# Side-chain swaps in a minibinder against CsgC

The target is the curli assembly protein CsgC from Salmonella arizonae.

Target sequence: ALSNQITFITTQQGDIYTVIPQVILSEPCVCQVQILSVRNGTWGQSHTQQKQTLSLPANQPIELSRLSVNISSEDSVKIILTVSNGQSLHLSQQWPSSAR

Starting binder: NNLPDFLEQEMSHSFGDKFSLTLRWKNKRLRAFDAEGKLIFPIPVESSEEVQEIFEAVDRALIEFFKQ

Here is the predicted structure of the unmutated complex.
């Protein structure tokens, strides 16, 4: 049986990263999907939040909206994806993945 | 019918205390709001795909502006 999971498919061209989130659920869900991006640099900090309500099927990978991020050497970016039905289902994953 | 149904989307930018902008896609309308939550203007769009492009373009433009 497949477990609930979030993965990120990442490609890079120079300083531009294309990040495609994928979600696999064990049961179908009308879920709120939230993507929070936090960027830090010498210019300050930027927060971007996207929220969507999606009908997600079970037991297949579903690609969510592609994200393009420009990350120069002096900046950092963290993306947090959450998927929740407001009850027992709550998934969260960050990009880039930290090994810890 | 390959696309997820987008009922609502919202993107908010804040750059420290200097700037805040919220773009909200709801009821098939894209609207922009200031830091106090007041409507600045509606933005005519035809699809949720166009909204995603607008969100990405606005994000990139604001970062470039505040890097200068």
């Amino acid at each position: 049986a497949l477990s609930n999971q979030i993965t990120f498919i990442t490609t890079q061209q120079g300083d531009i990263y294309t990040v495609i989130p994928q979600v696999i659920l064990s049961e179908p869900c009308v879920c709120q999907v939230q993507i929070l991006s936090v960027r830090n640099g010498t210019w300050g900090q930027s927060h971007t939040q996207q929220k969507q309500t999606l009908s997600l099927p079970a037991n297949q990978p579903i690609e969510l909206s592609r994200l393009s991020v420009n990350i120069s050497s002096e900046d950092s970016v963290k993306i947090i994806l959450t998927v929740s039905n407001g009850q027992s289902l709550h998934l969260s994953q960050q990009w880039p993945s930290s090994a810890r | 019918n390959n696309l997820p149904d987008f009922l609502e989307q919202e993107m908010s930018h804040s750059f420290g205390d200097k700037f805040s902008l919220t773009l909200r896609w709801k009821n098939k309308r894209l609207r922009a709001f200031d830091a106090e939550g007041k409507l600045i203007f509606p933005i005519p769009v035809e699809s949720s795909e166009e909204v995603q492009e607008i969100f990405e373009a606005v994000d990139r433009a604001l970062i470039e502006f505040f890097k200068q």

Every structure and binding effect here is computed, and none is measured.

1. We begin with K67Y, and binding to the target probably deteriorates. In the parent sequence, our best design so far, Lys67 on the binder's helix lies against target Trp43 and forms a salt bridge with target Asp75. Tyrosine has no positive charge, which may matter, but the mutant cannot be placed reliably.

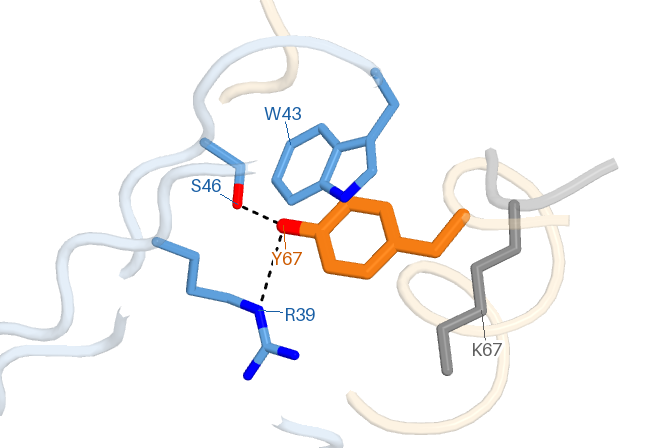
K67Y, with the old side chain in gray overlaid on the new pose, the new one in orange, and target Arg39, Trp43 and Ser46 in blue. Only one of the repeated predictions is pictured each time, with dashes for its possible hydrogen bonds; the text follows the consensus of the predictions, so the two can differ.

2. Put simply, F55T is predicted to loosen the binder's hold, though with some doubt. Phe55, also on the binder's helix, makes no consistent target contact, and the mutant's pose is uncertain. Perhaps threonine suits a helix poorly.

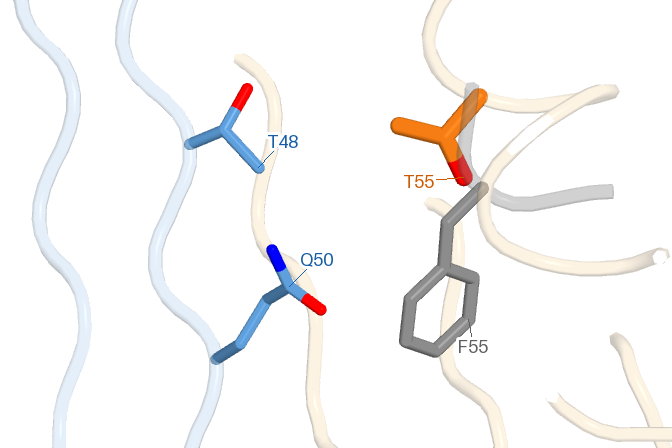
F55T beside target Thr48 and Gln50.

3. So here's the deal with K67V: we expect it to bind worse. Valine has neither the reach nor the charge that lysine offers target Trp43 and Asp75, and no trustworthy pose emerges.

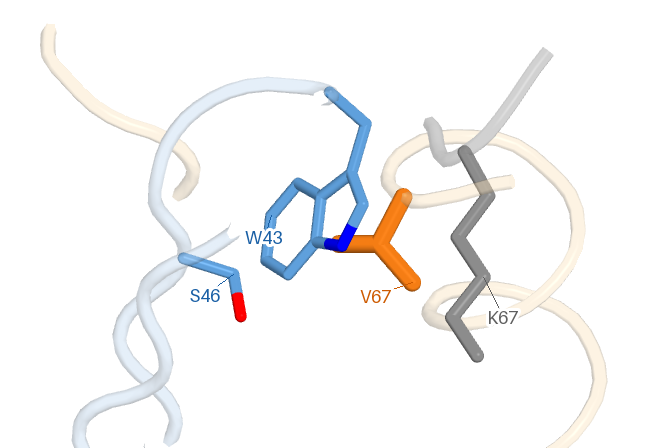
K67V in overlay, with target Trp43 and Ser46.

4. For the F55L mutant, predicted binding stays about the same. There is no steady contact to lose, and the new pose is again unsure. Leucine may substitute better than threonine because it is hydrophobic and comfortable in a helix. We keep Phe55.

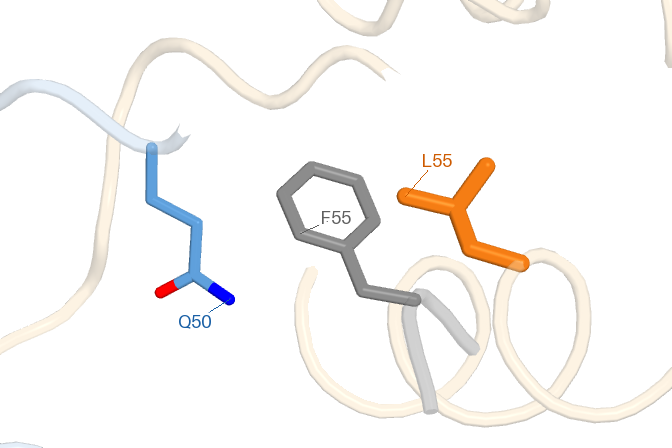
F55L near target Gln50.

5. K67I makes this binder stick less tightly in the prediction, with no dependable pose. Tyrosine, valine and isoleucine all fall short, so hydrophobic bulk beside target Trp43 apparently cannot replace lysine's flexible chain and charged tip.

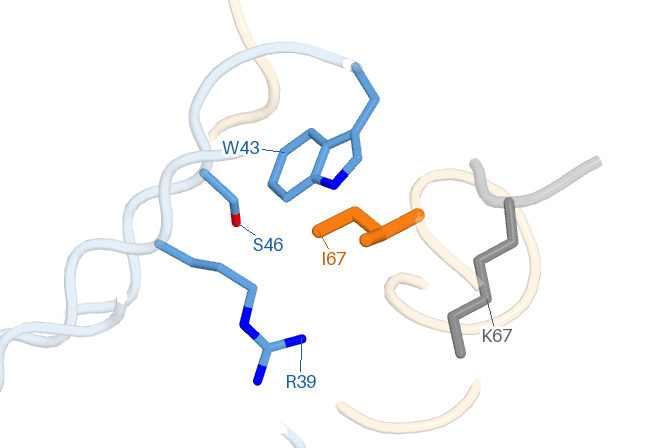
K67I in overlay, with target Arg39, Trp43 and Ser46.

6. Here's the story with S12T: it is predicted to bind better. Ser12, on the binder's first strand, only grazes target His47, Thr48 and Gln49. Thr12 rests against His47, and their backbones share a hydrogen bond. As the pose shifts, binder His13 and Phe66 meet target Trp43, and binder Ser14 gains a hydrogen bond to the backbone of target Gln45. Threonine's branched side chain favors an extended backbone, which plausibly helps the strands pair. This becomes the parent sequence.

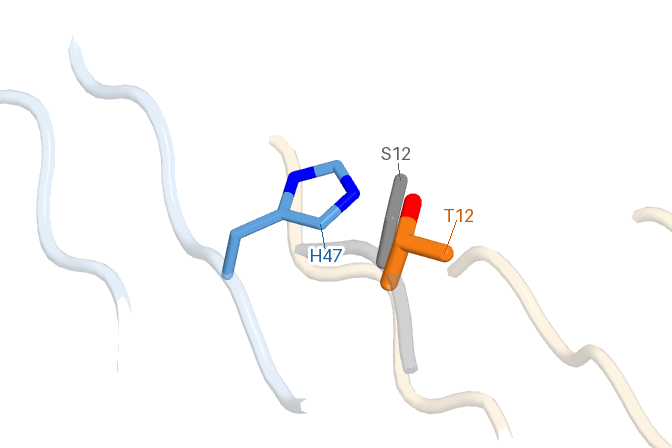
S12T in overlay, with target His47.

7. For S14Y, modelled binding deteriorates sharply. Ser14 on the binder's strand hydrogen-bonds to the backbone of target Gln45, whereas the mutant finds no convincing placement. A large ring may not fit where the chains run so close.

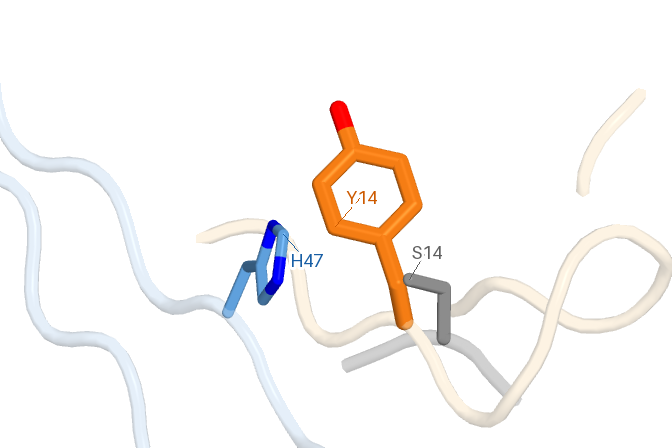
S14Y in overlay, with target His47.

8. In short, H13V weakens the predicted grip. His13 on the binder's strand touches target Trp43 and Ser46, while valine keeps only Ser46. The pose moves, and the binder's N-terminal end picks up target Leu54 and Ser55, but binder Glu8 and Ser14 lose their backbone bonds to target Lys51 and Gln45, respectively. The lost pairing seems to outweigh the gains, even though valine generally suits strands.

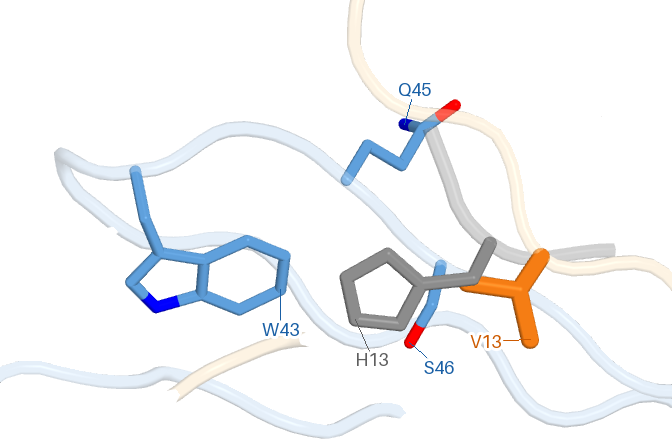
H13V with target Trp43, Gln45 and Ser46.

9. Now take M11F: it is expected to bind better. Met11 on the binder's strand contacts target Thr48, while phenylalanine spans both Ser46 and Thr48. These small neighbors on one face of the target strand presumably leave room for a flat ring. The pose adjusts, adding a salt bridge from binder Glu53 to target Arg66, plus contacts with target Gly44 and Ser68. Binder His13 leaves target Trp43, and binder Ser14 loses a hydrogen bond. Phe11 joins Thr12 in the parent sequence.

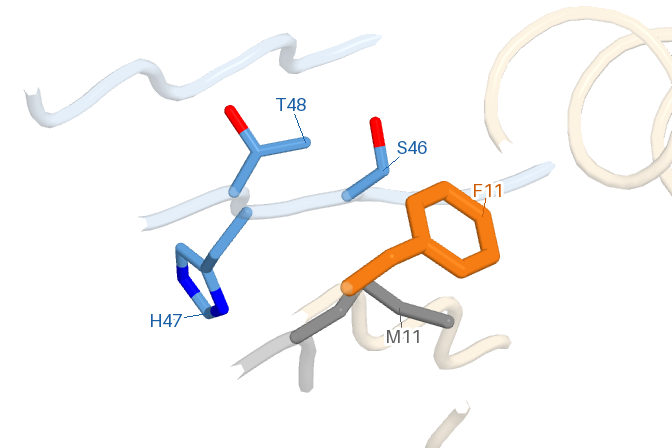
M11F with target Ser46, His47 and Thr48.

10. With L7H, binding probably persists unchanged. Either side chain at this binder loop position leans on target Gln52, suggesting that the contact does not require leucine. Binder Leu3 and Pro4 gain contacts without evident benefit, and Leu7 stays.

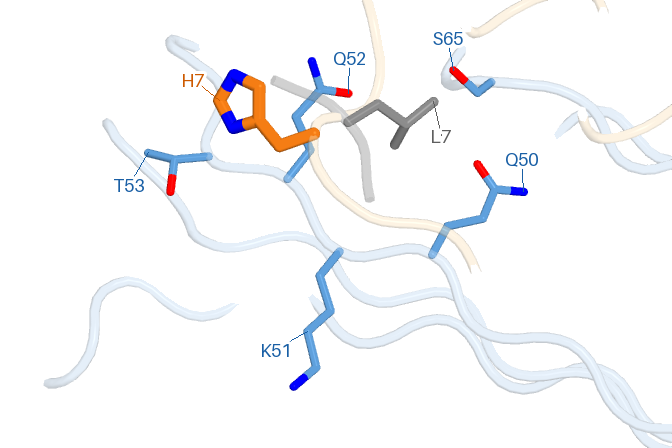
L7H with target Gln50, Lys51, Gln52, Thr53 and Ser65.

11. Put simply, T12Y is predicted to stick about as before. Tyrosine preserves the backbone bond to target His47 and also lies against that residue. Binder Pro4 and Phe6 gain contacts, while binder Ile63 loses target Trp43. A ring appears tolerable here, but we retain Thr12.

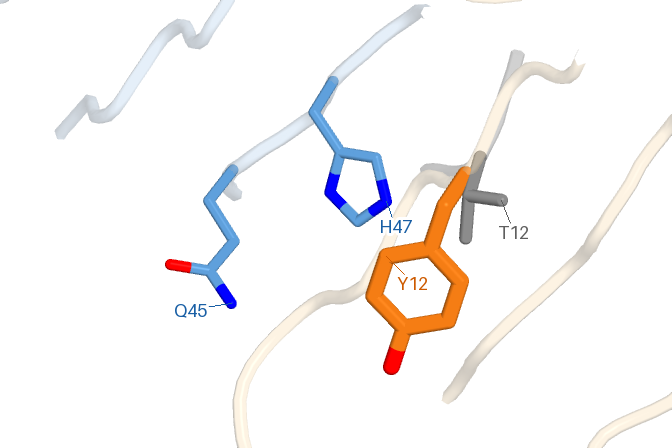
T12Y beside target Gln45 and His47.

12. Here's the deal with F6D: computed binding is about the same. Phe6 in the binder's loop merely brushes target Lys51, while aspartate hydrogen-bonds to target Thr53. Binder Glu8 adds a salt bridge to target Lys51, and binder His13 bonds to the backbone of target Trp43. These polar contacts may only repay the cost of shedding water, and the swap is not kept.

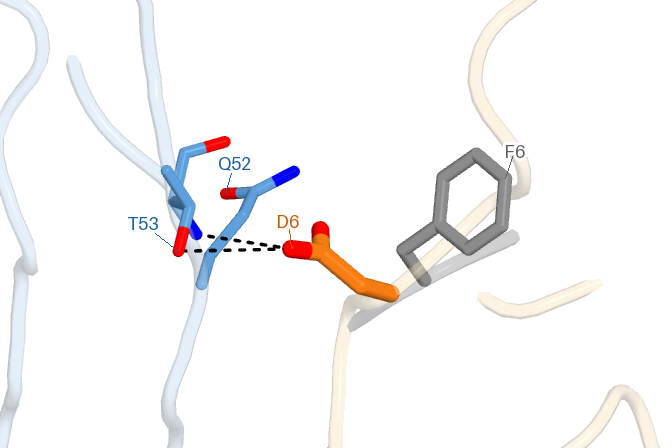
F6D beside target Gln52 and Thr53.

13. For T12L, predicted binding falls steeply. The backbone bond to target His47 disappears, and leucine only skims the target strand. In the shifted pose, binder Glu8 also loses its backbone bond to target Lys51, and new contacts elsewhere do not compensate. Size alone is an unlikely cause, since tyrosine fits. Threonine and tyrosine both favor strands more than serine or leucine do, which may be what counts.

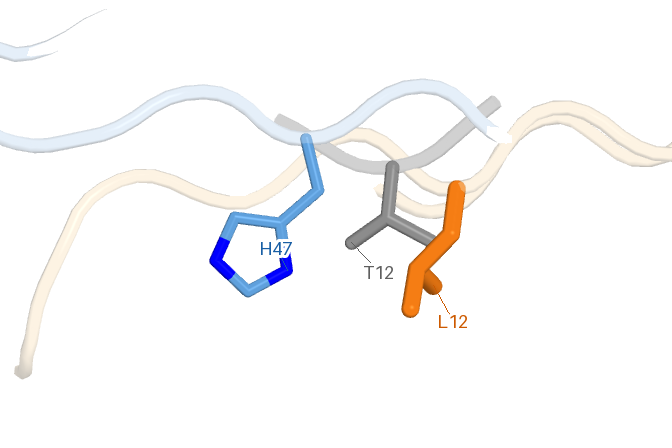
T12L in overlay, with target His47.

14. F15Y makes this binder stick more tightly, by prediction. Both rings, on the binder's strand, sit against target Trp43 and Gly44, so the local contacts do not explain the gain. Farther away, binder Leu3 meets target Glu63 and Ser65, and binder Pro4 meets target Leu54, while binder Glu53 loses its salt bridge to target Arg66. We keep Tyr15.

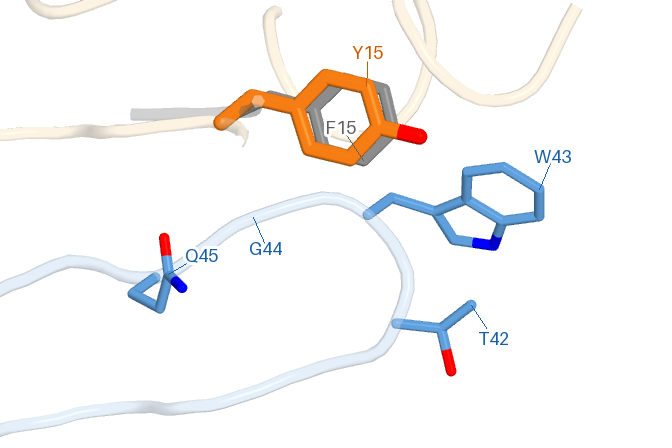
F15Y with target Thr42, Trp43, Gly44 and Gln45.

The best design overall is M11F+S12T+F15Y, with a confidently modelled interface and far better predicted binding than the starting binder.

Final sequence: NNLPDFLEQEFTHSYGDKFSLTLRWKNKRLRAFDAEGKLIFPIPVESSEEVQEIFEAVDRALIEFFKQ

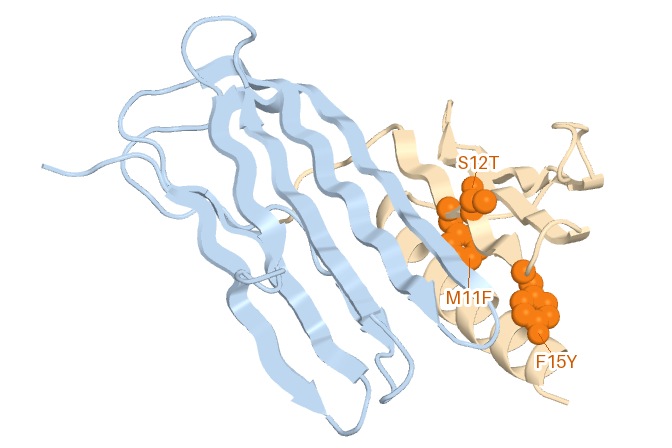
The whole final complex, with the target pale blue, the binder pale orange and the M11F+S12T+F15Y side chains as orange spheres.

So what does CsgC want? The predictions favor a binder strand whose Glu8, Glu10, Thr12 and Ser14 pair through their backbones with target Lys51, Gln49, His47 and Gln45, respectively. Along that strand they prefer phenylalanine at 11, a strand former such as threonine or tyrosine at 12, histidine at 13, a small serine at 14 and tyrosine at 15.

The binder's helix supports this pairing: Asp59 forms a salt bridge with target Arg39, while hydrophobic Ile63 and long, charged Lys67 meet target Trp43. The binder's N-terminal loop adds contacts but tolerates a polar swap at 6 or 7. The predictions argue against tyrosine or branched hydrophobic residues at binder position 67, probably threonine at 55, valine at 13 and, most strongly, leucine at 12 or tyrosine at 14.